# Nanobody variants against a bacterial UPF0033 domain-containing protein

The target is a bacterial UPF0033 domain-containing protein.

Target sequence: MSSDRIVDARGLSCPQPVLMTRRALEESGDLPLTVLVSTVTSRENVIRFGTSKGLKVSFEETPEGDFRVTFSR

Starting nanobody sequence: EVQLVESGGGVVQPGGSLRLSCAASGFTSSDHFMSWVRQAPGKGPEWVSSIDDDGGFTLYADSVKGRFTISRDNSKNTLYLQMNSLRPEDTALYYCARDAGPGPEYWFAYSSQGTLVTVSS

Folding the sequences together gives this model.
Amino acid sequence: MSSDRIVDARGLSCPQPVLMTRRALEESGDLPLTVLVSTVTSRENVIRFGTSKGLKVSFEETPEGDFRVTFSR
Amino acid sequence: EVQLVESGGGVVQPGGSLRLSCAASGFTSSDHFMSWVRQAPGKGPEWVSSIDDDGGFTLYADSVKGRFTISRDNSKNTLYLQMNSLRPEDTALYYCARDAGPGPEYWFAYSSQGTLVTVSS
């Protein structure tokens, strides 16, 4: 049951969601990469970061009110 | 050996400005996110701002957004914080940090004494 690459940054505050995303991208360029965050602020920061690296970025809201941000080429 | 040396603090009136510097040595700062953190008297440490390795991406705590600007000069291995519209609540000892680690205990791993900012009438 190996799943897609997931960074779970829910419950963490700035700057941690971005730093964890950076670390995941440094470890491997494999995509897609999904980042879980709990706030609109973290979602927007992670989106801006992925865009700054030239990636395509999408997101969806979970039923619990968290966000899944997905990076692709 | 890794060293971070902060400077530029002082006493300023509310509404004033200061520019802090952080000279880094013992590592290539352009390989790291760099951060400013601060500690007010009697309070726990607070993250203030971070900047990515080439300076193209910045983050700010809500309490300073719009008033503070982080920047870096990688040719001088130096980090800056421009502080405008200063308030008494900004009074603190300011430190720079390499990366922002998972918690406050990692923020001071390479700091020496910080630089004191006092905002007072």

All structures and outcomes described here are computed rather than measured, and real binding may differ.

## The patch around target V18

The first variant combines F33E and P102T in the nanobody (numbered sequentially, not by an antibody scheme). As far as predicted binding goes, the pair is severely detrimental. Binder F33 originally lies against target V18, L19 and R22, while binder P102 only grazes target Q16. The variant cannot be placed reliably on the target. A charge beside nonpolar V18 and L19 is a plausible cause, but the two mutations are not separated.

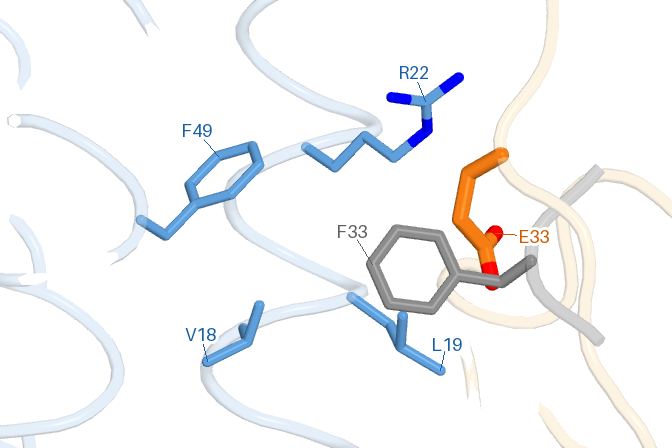
F33E near target V18, L19, R22 and F49, with the old side chain in gray, the new one in orange and target residues in blue. Throughout, dashed lines are the polar contacts of just the one model drawn; the description keeps to bonds found in a majority of the models.

The predicted binding outcome for D31W with F57W, compared with the running best (still the starting design), is a large loss. Beforehand, binder D31 forms a backbone hydrogen bond with target R22, and binder F57 rests on target V18, R48 and F49. Afterwards, no dependable binding mode emerges. Either tryptophan may be too bulky for its site.

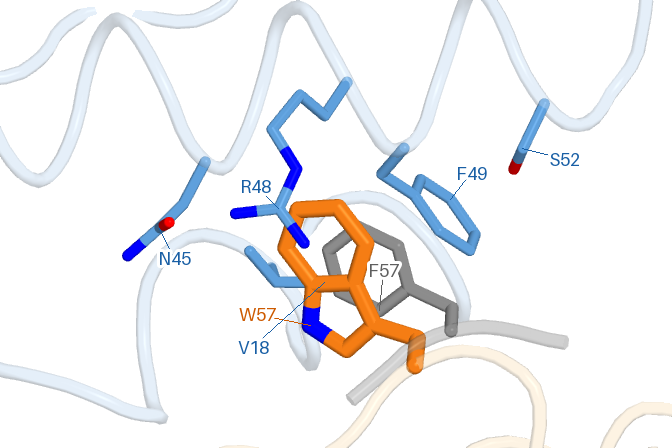
F57W beside target V18, R48 and F49.

Set against the running best, the variant with F33Y and F57K is predicted to bind far more weakly. Both original phenylalanines touch target V18, and their replacement leaves the complex poorly defined. An added hydroxyl and a charged amine could each be costly to bury against this largely nonpolar surface.

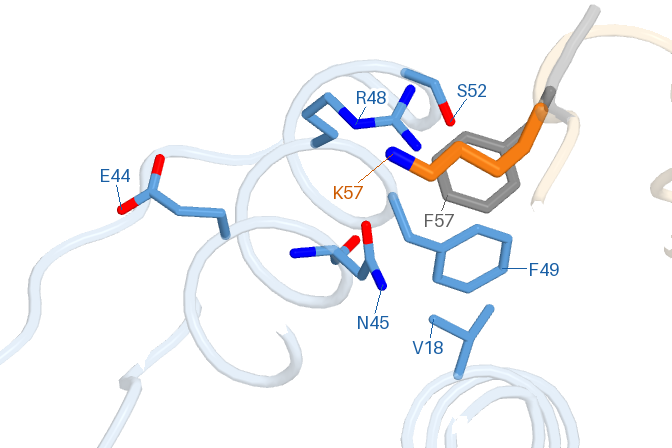
F57K near target V18, R48 and F49, with the variant laid onto the earlier design's pose.

For modelled binding, D31W together with L59D is strongly detrimental. Binder L59 normally nestles against target C14, P15, V18 and N45. With the variant's placement uncertain, neither this packing nor the backbone bond from binder position 31 to target R22 can be traced. Aspartate probably suits the leucine's site poorly, although D31W may contribute.

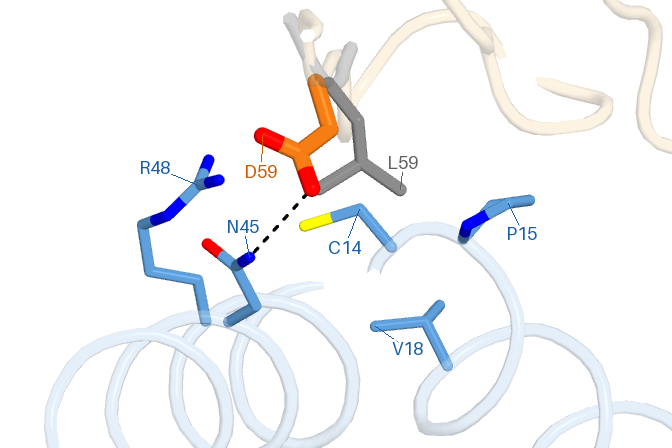
L59D among target C14, P15, V18 and N45.

The computed binding outcome for F33L, relative to the running best, is a wash. Leucine keeps the contacts with target L19 and R22 but gives up V18, while binder D52 gains a salt bridge to R22. These changes may offset each other, and the running best keeps F33.

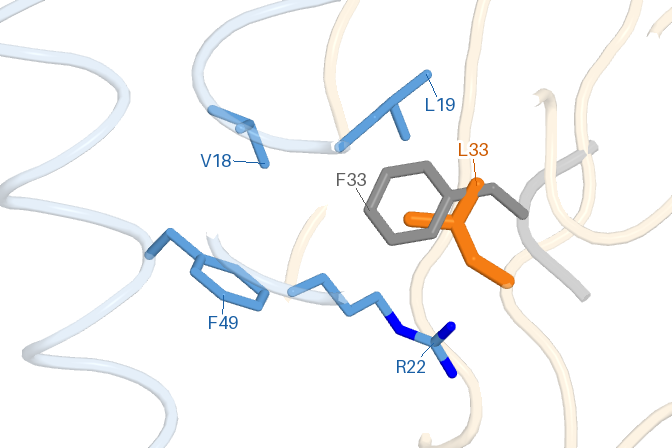
F33L facing target V18, L19 and R22.

When the L59S variant is set against the running best, its predicted binding is far inferior. The leucine's contacts with target C14, P15, V18 and N45 give way to an unresolved interface. Small, polar serine probably leaves this surface uncovered.

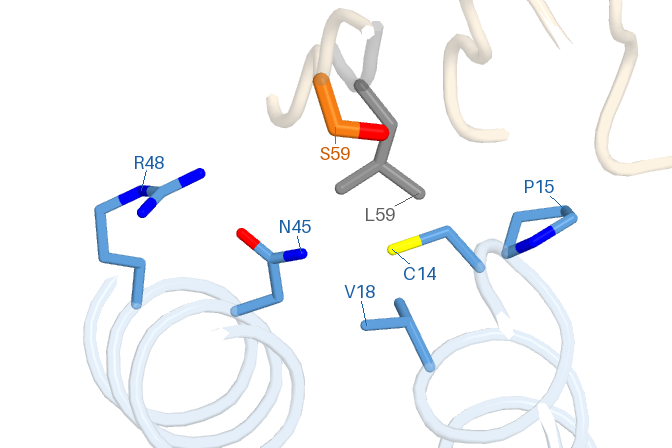
L59S beside target C14, P15, V18 and N45.

In terms of expected binding, L59Y is highly detrimental. The same leucine contacts are at stake, and again the nanobody finds no well-defined position. Added size is apparently no substitute for fit, as the long, rigid tyrosine may crowd the site.

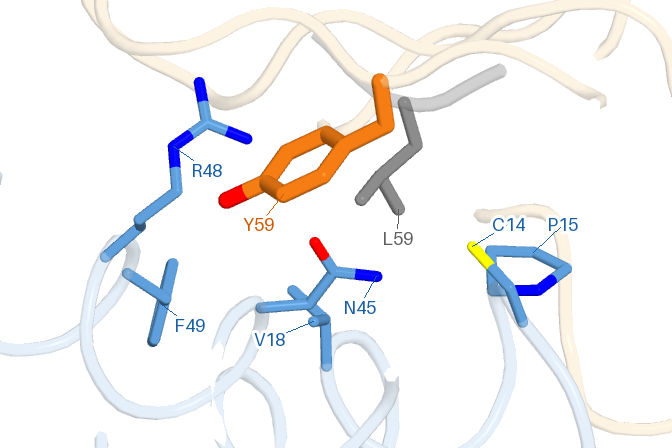
L59Y with target C14, P15, V18, N45 and F49.

## The CDR3 loop

With the running best as the point of comparison, the predicted binding outcome for Y106E is a gain. Neither tyrosine nor glutamate holds a steady contact with the target here, but binder D99 acquires a salt bridge to target R22. The effect may be indirect, through the loop's shape or a negative charge that complements the target's arginines. Y106E is carried forward.

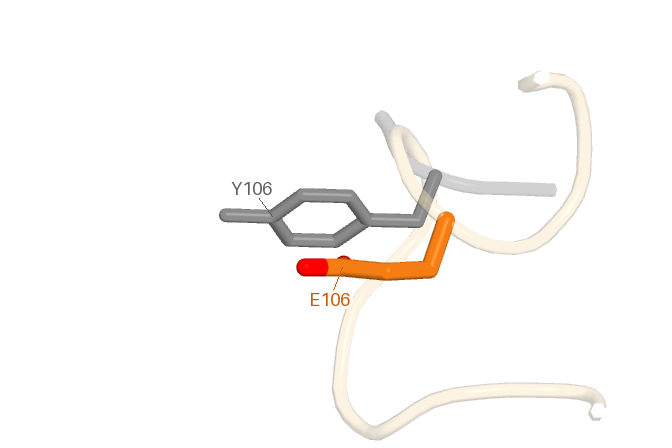
Y106E, with no target residue close enough to be drawn.

Set against this new running best, the P104S variant is essentially indistinguishable in computed binding. Proline has no stable target contact, and serine only brushes target R23, apparently too lightly to matter. The running best keeps P104.

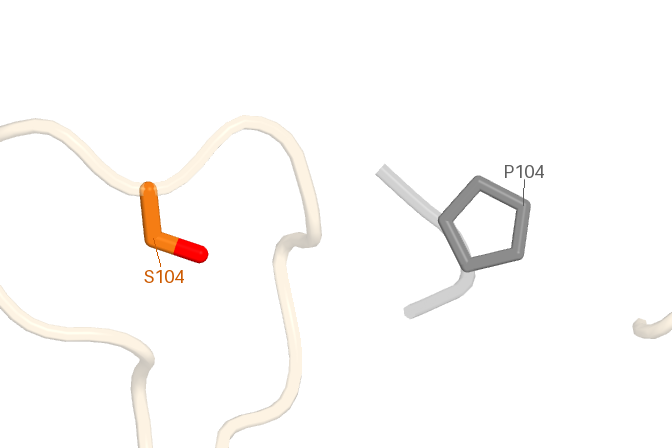
P104S, with the old binder laid onto the new pose and no target residue near enough to show.

## The packing surface and surrounding loops

As far as predicted binding goes, L59N is detrimental. Where leucine sits snugly against target C14, P15, V18 and N45, asparagine makes only glancing contact with C14, V18, N45 and R48. The two side chains are similar in size, which suggests that the site needs nonpolar character as well as the appropriate volume.

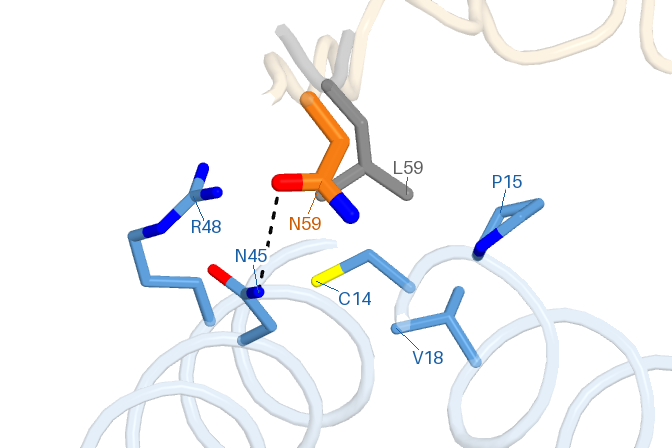
L59N near target C14, P15, V18, N45 and R48.

The modelled binding outcome for F57P with G101A is a large loss against the running best. In that design, binder F57 covers target V18, R48 and F49, and binder G101 just reaches target Q16. The variant has no trustworthy docking arrangement. Proline removes the aromatic ring and may distort the backbone beside binder T58, which hydrogen-bonds to target R48. Alanine could also restrict CDR3, so the cause is not isolated.

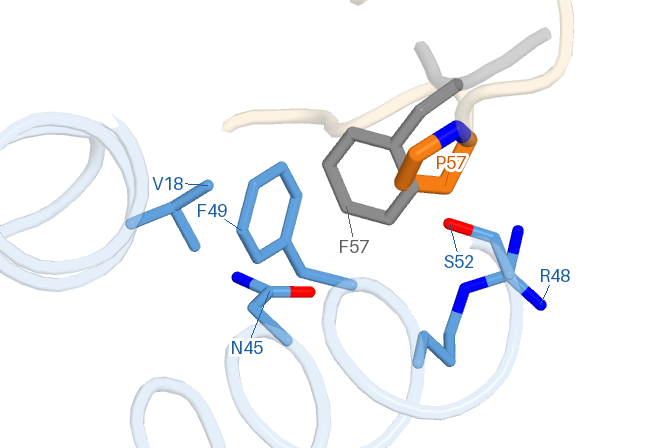
F57P opposite target V18, R48 and F49.

The variant with S29F and F33L is set against the running best, and its predicted binding is superior. Binder position 29 has no steady target contact before or after. Binder F33 touches only target R22 in this background, whereas leucine reaches both L19 and R22. Salt bridges form from binder D52 to target R22 and from binder D53 to target K53, while binder D99 loses its bridge to R22.

F33L alone is neutral in the starting design and S29F is not tested alone, so neither can take the credit. Both join Y106E in the running best.

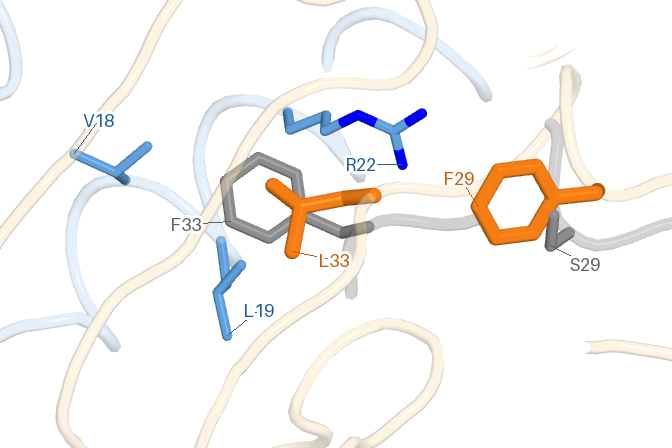
F33L and S29F, with target V18, L19 and R22.

For computed binding, L59G is severely detrimental. Glycine removes the side chain that meets target C14, P15, V18 and N45, and no convincing complex remains. Lost packing is the likely reason, perhaps compounded by a more flexible backbone.

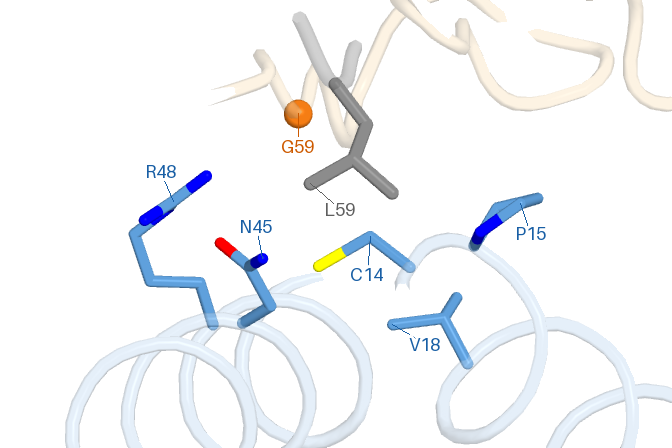
L59G next to target C14, P15, V18 and N45.

The expected binding outcome for F57E, relative to the running best, is a heavy loss. The phenylalanine here spans target V18, R48, F49 and S52, while the glutamate variant cannot be positioned with confidence. Glutamate could in principle pair with R48, but that attraction apparently cannot replace the ring's broad nonpolar contact.

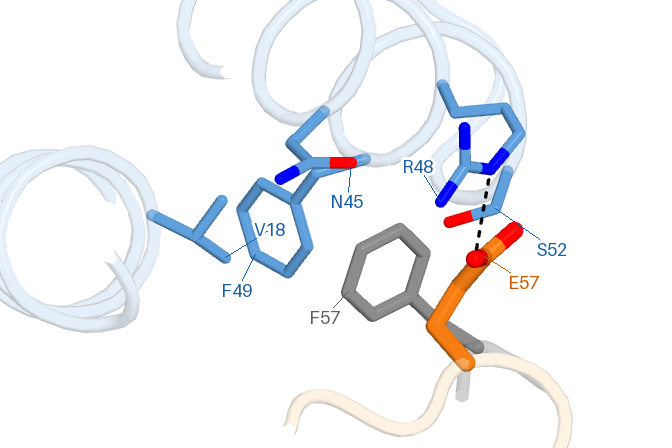
F57E beside target V18, R48, F49 and S52.

## The CDR3 edge of the interface

P104S is now set against the running best carrying S29F, F33L and Y106E, and its modelled binding is superior. Proline makes no lasting target contact, whereas serine forms a backbone hydrogen bond with target R23. Binder G101 also gains a backbone bond to R23, and binder D99 regains its salt bridge to target R22, though it comes close to the like-charged target E26.

Removing proline's constraint may let the loop settle against the target helix. The same mutation is neutral without S29F and F33L, so its value appears to depend on the background. P104S is carried forward.

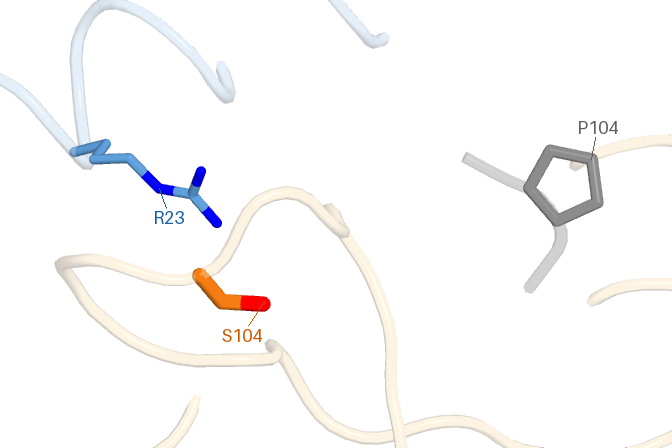
P104S and target R23, with the old binder laid onto the new pose.

As far as predicted binding goes, G101E is neutral. The glycine's backbone bond to target R23 is reduced to a faint contact, and binder D53 loses a salt bridge to target R22. The contacts do not explain why these losses cost so little. The running best keeps G101.

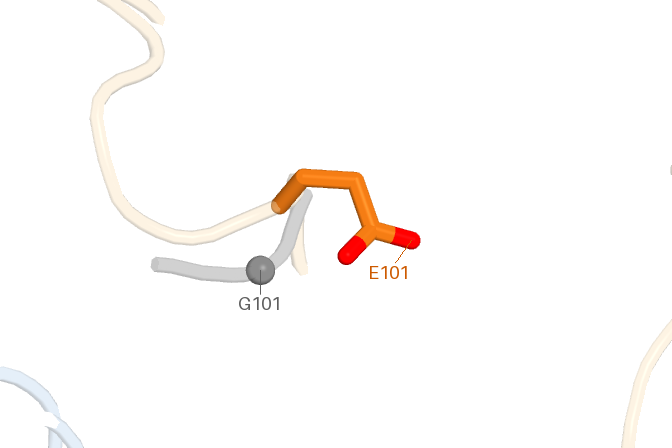
G101E, with no target residue within drawing range.

## The complete interface

The overall best design carries S29F, F33L, P104S and Y106E. It is predicted to bind far better than the starting nanobody, with moderate confidence in the modelled interface.

Final nanobody sequence: EVQLVESGGGVVQPGGSLRLSCAASGFTFSDHLMSWVRQAPGKGPEWVSSIDDDGGFTLYADSVKGRFTISRDNSKNTLYLQMNSLRPEDTALYYCARDAGPGSEEWFAYSSQGTLVTVSS

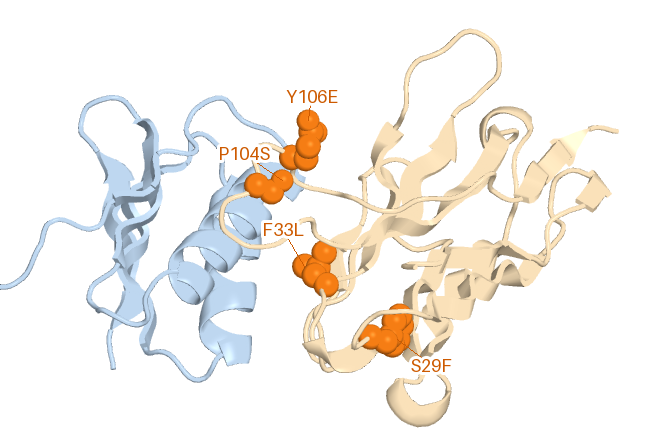
The final complex, with the target in pale blue, the binder in pale orange and side chains that differ from the start as orange spheres.

The predictions favor a binder that covers the target's nonpolar patch with closely fitting hydrophobic side chains. Binder L59 lies against target C14, P15, V18 and N45, with binder W47 sharing C14 and P15. Every replacement tried at 59 fares worse, whether smaller, more polar or aromatic. Position 57 favors phenylalanine against target V18, R48, F49 and S52, although only glutamate is tested there in isolation. Position 33 accepts phenylalanine or leucine near target L19 and R22, and binder W107 and F108 add packing around L19.

Around this core, the predictions favor acidic side chains facing the target's basic residues: binder D52 and D53 pair with target R22 and K53, and binder D99 with R22. They also favor a CDR3 that can make backbone hydrogen bonds with target R23, as G101, S104 and E106 do in the final design. The changes to avoid are those that put charge into the hydrophobic core or disturb the fit of binder F57 and L59.